A tryptophan on a strand of the target, a bacterial GYD family protein, marks a site that also takes in several glutamates, a glycine-rich loop and a charged helix. The binder is an 87-residue minibinder. All structures and binding outcomes here are computed, not measured.

Target: MAVYFITETNTREAMLTVKEAPARSGGVPDLARKHGLEILEWFFTTGEFDFIMKVESPDEESVAVFAMALRRSGNVTVSVLKAYEPSAWAELVGRL

Starting binder: SVVTITVEGTRATIDYGNLRIFLQYMRDSNSLWVSVFRVGPDDPDDEELLWRVWADREDLEEAISELDEDVRRYILEAAERLEARNQ

Computed backbone of the complex, before any changes:
Amino acid sequence: MAVYFITETNTREAMLTVKEAPARSGGVPDLARKHGLEILEWFFTTGEFDFIMKVESPDEESVAVFAMALRRSGNVTVSVLKAYEPSAWAELVGRL
Amino acid sequence: SVVTITVEGTRATIDYGNLRIFLQYMRDSNSLWVSVFRVGPDDPDDEELLWRVWADREDLEEAISELDEDVRRYILEAAERLEARNQ
């Protein structure tokens, strides 16, 4: 299992119903479960994106499929970030 | 009469007859999403959403009050275990 951050930004159309966004999020946990992901935390945010979740996934393909499933709603654009703990990151940097 | 409650990380699943009840615990707000599905007889992946709620942990009992008594007990047990694991 590896950790990813997934960001969502509402489309212009989705912003017309932004008051409903928290309720719309109710399907996200079920979708994650069906794709083998565990949601660890999530937040609605200000700035560059509107929503972020921290998830664990068995592989990159599961995250990619989950992200495509999120995009299919037409309500969001989606970005995926693979996360590294500080010790793992230090190891990668040490290979330079 | 057989019920299975599985708690893993931030999630719990209750299998009870032809119902599958899924709980997602939200640590940041101490709240839960609760989804009740009917499971198809021939395919365990065939789930039909019957009911869903999002509630703070402290309001959960009231939020699920319209559900059957046995179902409410199982949900509250699963929620308690989730809260204990994620404090």

At the outset, binder Thr10 and Gln24 hydrogen-bond to the backbone of target Ile39, and Thr10 also to target Glu38. Binder Met26 rests on target Trp42, while binder Phe22 lies against the helix at target Pro29, Asp30 and Arg33. Each mutant is built on, and compared with, the best design so far, called the baseline.

The E8R variant, set against the baseline, is predicted to be an equivalent binder and is not kept. Glutamate and arginine at this loop position both only graze target Glu38, which may be why reversing the charge matters little.

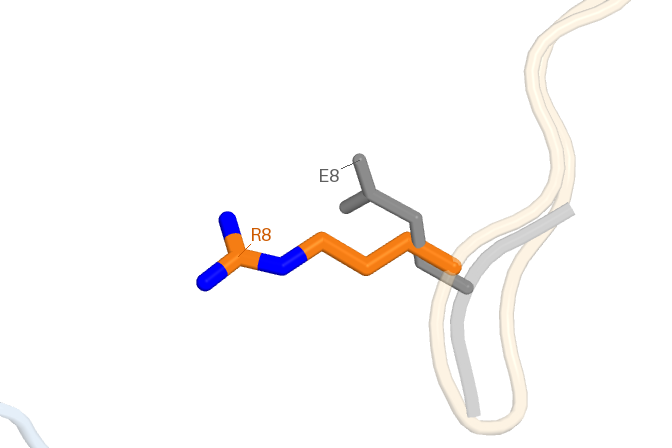
E8R, with the old side chain gray and the new one orange; target residues, blue in these close-ups, are too distant to be drawn here. The close-ups each come from a single predicted structure, whose polar contacts are dashed; the discussion ignores those that don't recur across predictions.

The binder bearing W33Y is predicted to underperform the baseline. Binder Trp33, on a strand, packs against target Ala23, Gly26 and Trp42. The tyrosine mutant cannot be placed reliably, so this design may depend on the larger ring.

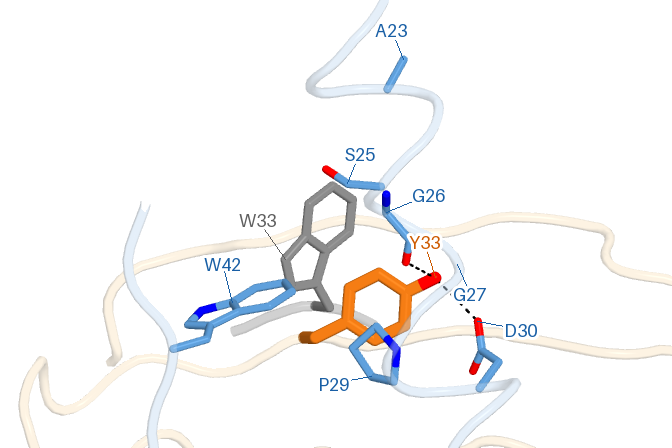
W33Y, with target residues including Ala23, Gly26, Asp30 and Trp42.

The binder with R52S is expected to bind less well than the baseline. Binder Arg52 reaches from a strand to pack on target Gly26, hydrogen-bond to its backbone and form a salt bridge with target Asp30. Serine is probably too short for this, though the mutant's pose is uncertain.

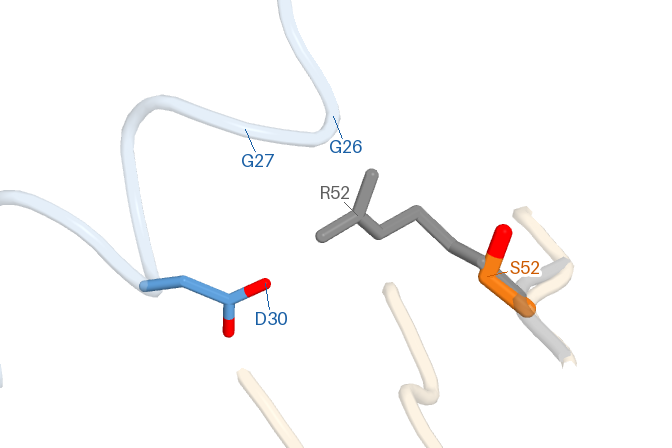
R52S laid onto the earlier pose, with target Gly26, Gly27 and Asp30.

The G9K variant is predicted to be a far stronger binder and becomes the baseline. Glycine in this loop hardly meets target Glu38. Lysine makes a backbone hydrogen bond to Glu38, packs against target Glu38, Leu40 and Glu56, and forms a salt bridge with Glu56. A long, positive side chain plausibly suits this leucine flanked by acids. Binder Thr10 also gains packing on Leu40, although binder Glu8 now sits near the like charge of Glu38 and Arg52 loses its salt bridge.

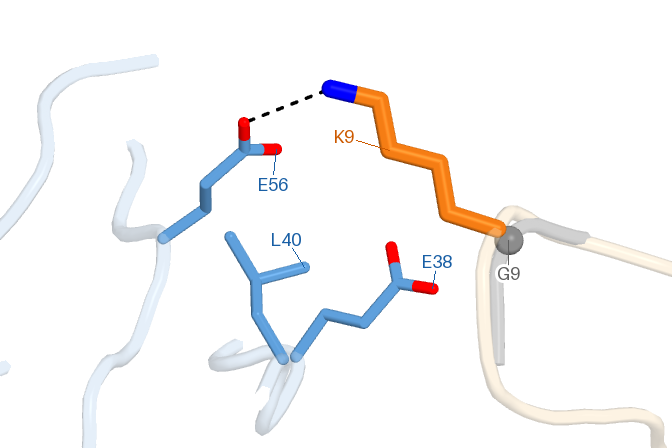
G9K, with target Glu38, Leu40 and Glu56.

The binder bearing E8F falls far below the baseline in predicted binding. Phenylalanine removes the like-charge pairing with target Glu38 but scarcely touches it. Despite new polar contacts elsewhere, the backbone hydrogen bonds from binder Lys9 to Glu38 and from binder Gln24 to target Ile39 disappear, suggesting a disturbed fit along the target strand.

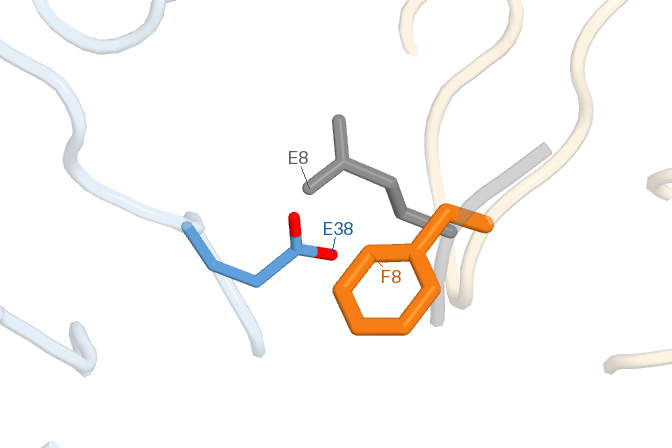
E8F, with target Glu38.

The binder with T10I+R11V+F22Y+E47W is expected to bind far more weakly than the baseline, and no dependable pose emerges. The replacements remove the Thr10 hydroxyl at the target strand, the Arg11 side chain beside the target Leu37 backbone, and the Glu47 charge that pairs with target Arg33 and Lys34. They also add a hydroxyl to Phe22 at the helix face. No single one can be blamed.

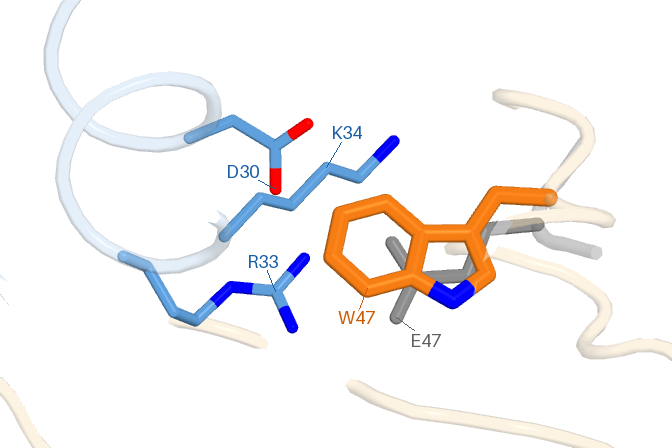
E47W laid onto the earlier pose, with target Asp30, Arg33 and Lys34.

The E8D variant, set against the baseline, is a far weaker binder in the prediction. The shorter acid makes only marginal contact with target Glu38, and binder Lys9 again loses its backbone hydrogen bond there. Position 8 may therefore act through the shape of the loop more than through its own contacts.

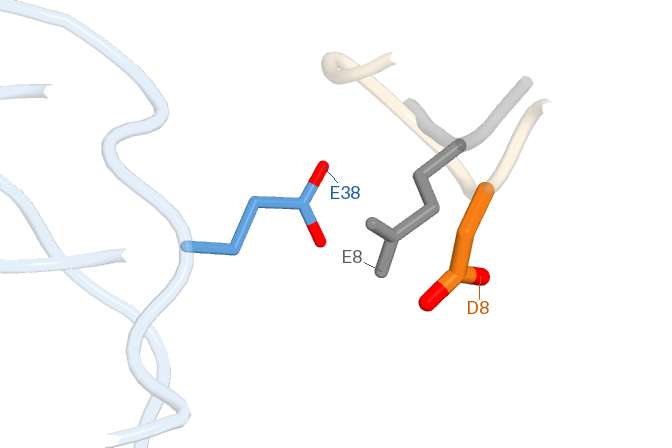
E8D, with target Glu38.

The binder bearing K9H+R27K+F37M+R52H is predicted to underperform the baseline by a wide margin. The pose shifts. Binder His9 hydrogen-bonds to target Glu38 but loses Leu40 and Glu56, and binder His52 only brushes target Gly26. Binder Met37 packs on target Asp30 as phenylalanine did, and loop position 27 stays peripheral. The lost reach at 9 and 52 is a plausible cause, but is not isolated.

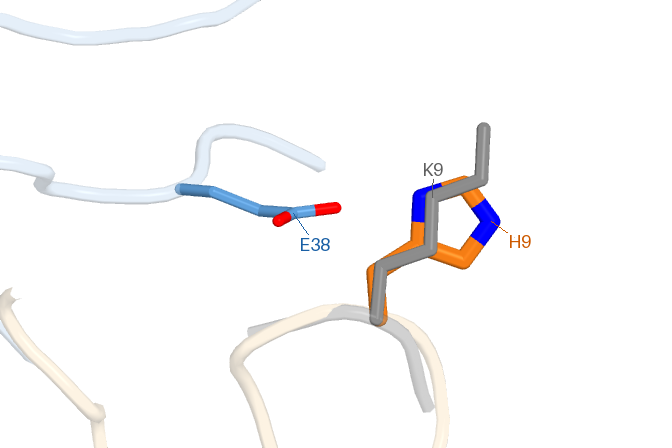
K9H, with the old binder laid onto the new pose and target Glu38 drawn.

The binder with R52P is expected to bind far less well than the baseline and has no reliable pose. Proline cannot supply arginine's hydrogen bond to target Gly26, and may also distort the binder strand.

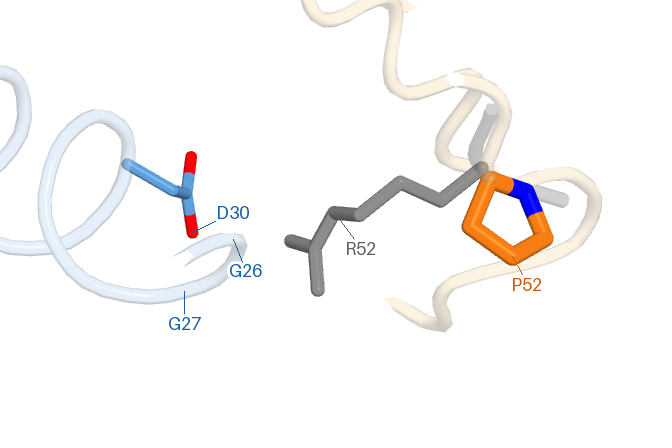
R52P laid onto the earlier pose, with target Gly26, Gly27 and Asp30.

The R52K variant is computed to be about equivalent to the baseline and is not kept. Lysine retains the hydrogen bond to the target Gly26 backbone and forms a salt bridge with target Asp30, while binder Glu47 loses its pairing with target Lys34. Position 52 thus appears to need a long, positive hydrogen-bond donor.

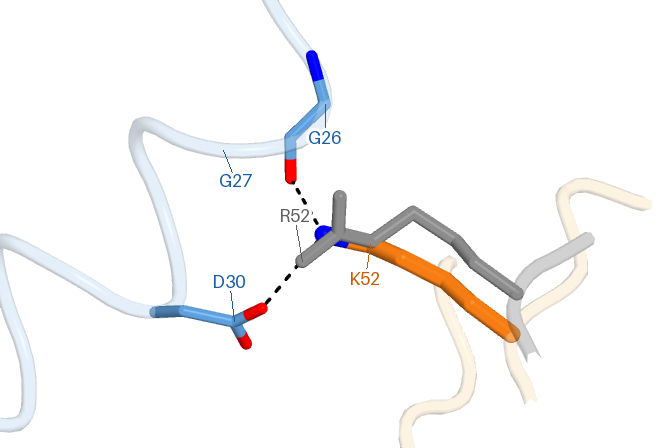
R52K, with target Gly26, Gly27 and Asp30.

The binder bearing R20N underperforms the baseline in predicted binding. Binder Arg20, on a strand, lies near the like charge of target Arg33, which asparagine hardly reaches. Relieving that repulsion might seem helpful, and binder Ser35 and Arg52 gain polar contacts with target Asp30. The Glu47 salt bridge to target Lys34 is lost, but R52K tolerates that, so the contacts leave this result unexplained.

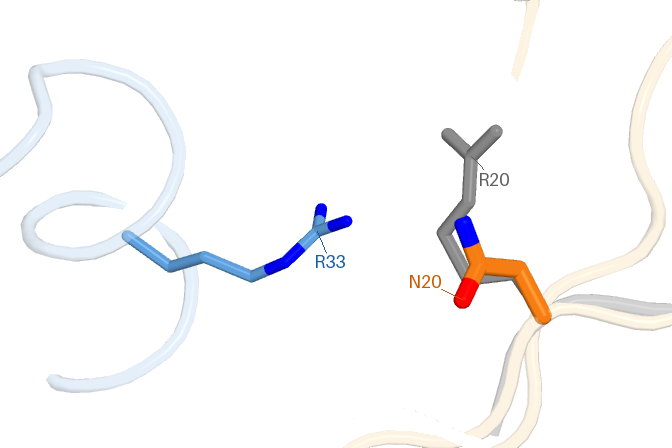
R20N, with target Arg33.

The binder with W33Y, now made alongside Lys9, is predicted to outbind the baseline and replaces it. In this background, binder Trp33 packs only on target Gly26. Tyrosine instead packs on target Pro29 and Asp30 and hydrogen-bonds to Asp30, as does binder Ser35. Binder Trp54 gains packing on Pro29 and a hydrogen bond to the target Arg24 backbone. The reversal from the earlier W33Y result suggests that tryptophan now has less to lose, while a hydroxyl-bearing ring suits the start of the helix.

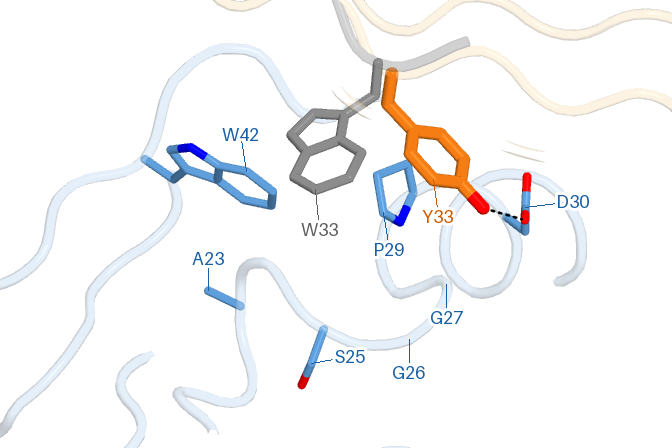
W33Y, with target residues including Gly26, Pro29, Asp30 and Trp42.

The F22L variant, set against the baseline, is predicted to be a weaker binder. Leucine covers the same target residues, Pro29, Asp30 and Arg33, but binder Tyr33 leaves Pro29 and Asp30 for Gly26. The phenyl ring may help hold the tyrosine against the helix.

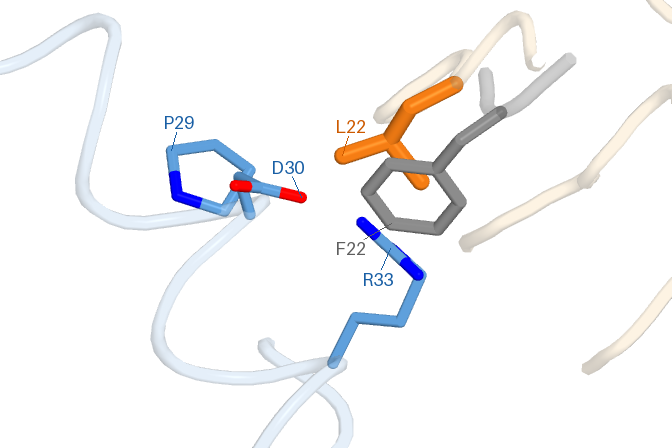
F22L, with target Pro29, Asp30 and Arg33.

The binder bearing E8K+K9Y+F22T+F37N is expected to perform far below the baseline, and its placement is uncertain. Besides reversing the charge at 8, it gives up the lysine that pairs with target Glu56 and both phenyl rings that pack on target Asp30. Their separate costs are unknown.

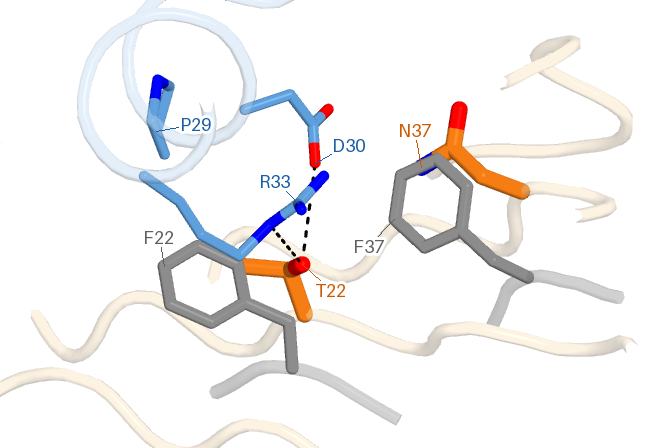
F22T+F37N, with target Pro29, Asp30 and Arg33.

The binder with K9M+M26T+D28Q+E47N is predicted to bind far more weakly than the baseline, with no trustworthy pose. It removes the charges that pair with target Glu56 and Arg33, shortens the side chain on target Trp42, and alters the loop residue on target Phe43. Any of these could contribute.

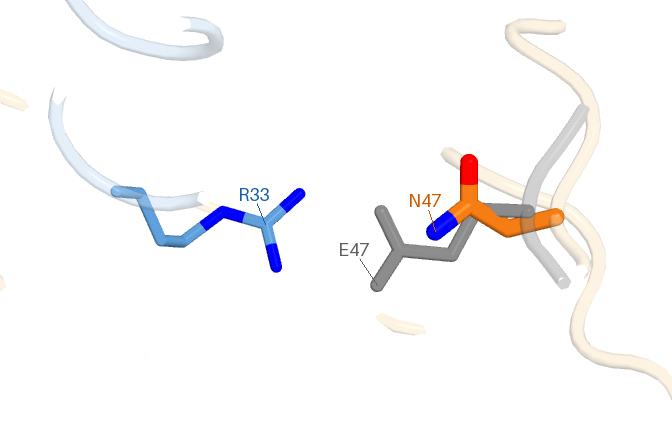
E47N laid onto the earlier pose, with target Arg33.

The E8R+R11M+F37L+Y74L variant is predicted to be a stronger binder and becomes the baseline. Binder Arg8 removes the like charge near target Glu38 while barely contacting it. Binder Met11 still packs on Glu38 but loses the hydrogen bond to the target Leu37 backbone. Binder Leu37 only skims target Asp30 and Arg33, and helix position 74 has no stable target contact before or after. Reduced repulsion may help, but the contacts do not clearly explain the gain, and no replacement can be credited alone.

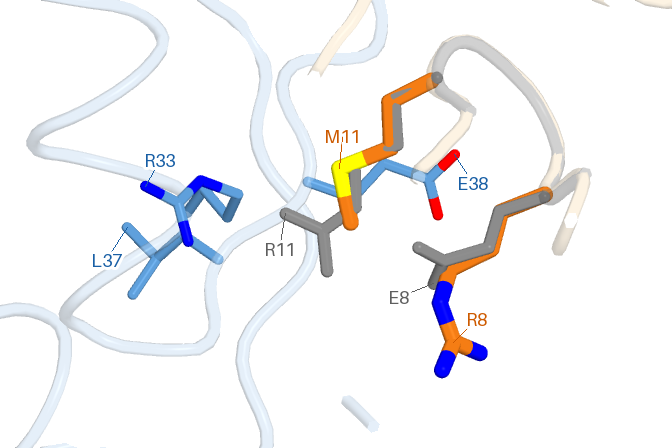
R11M+E8R, with target Arg33, Leu37 and Glu38.

The binder bearing V53T is predicted to perform like the baseline and is not kept. Neither side chain at this strand position contacts the target consistently, and the two are similar in shape.

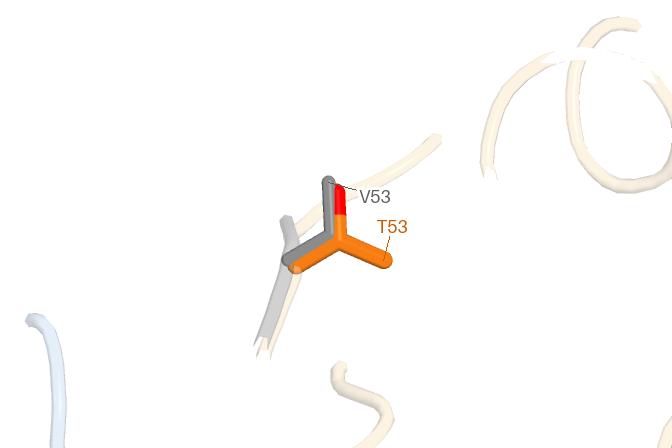
V53T, with no target residue near enough to be drawn.

The best design carries E8R+G9K+R11M+W33Y+F37L+Y74L. It has a confidently modelled interface and far better predicted binding than the starting binder.

Final binder: SVVTITVRKTMATIDYGNLRIFLQYMRDSNSLYVSVLRVGPDDPDDEELLWRVWADREDLEEAISELDEDVRRLILEAAERLEARNQ

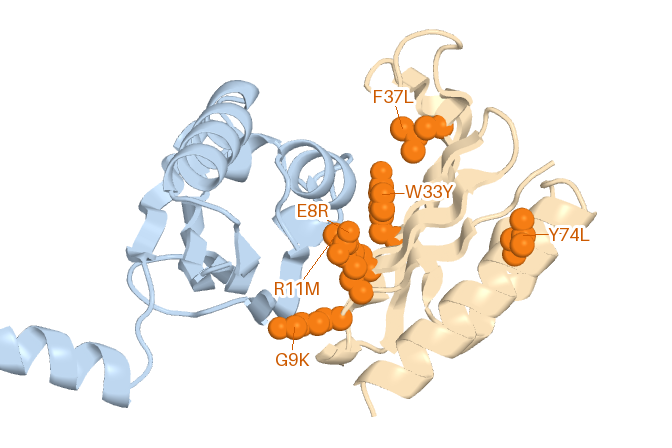
The final complex, with the target pale blue, the binder pale orange and side chains that differ from the start as orange spheres.

The predictions favor a binder that grips both the target's strands and its helix. On the strand side, they favor lysine at binder position 9, reaching target Leu40 and Glu56, with backbone hydrogen bonds from positions 9 and 10 to target Glu38. On the helix side, they favor phenylalanine at 22 and, with Lys9 present, tyrosine at 33, covering target Pro29 and Asp30. Position 52 suits arginine or lysine beside target Gly26. Binder Thr10 and Gln24 at target Ile39, Met26 at Trp42 and Glu47 at Arg33 persist, though none is tested alone. The predictions argue against phenylalanine or aspartate at 8, asparagine at 20, leucine at 22, and serine or proline at 52.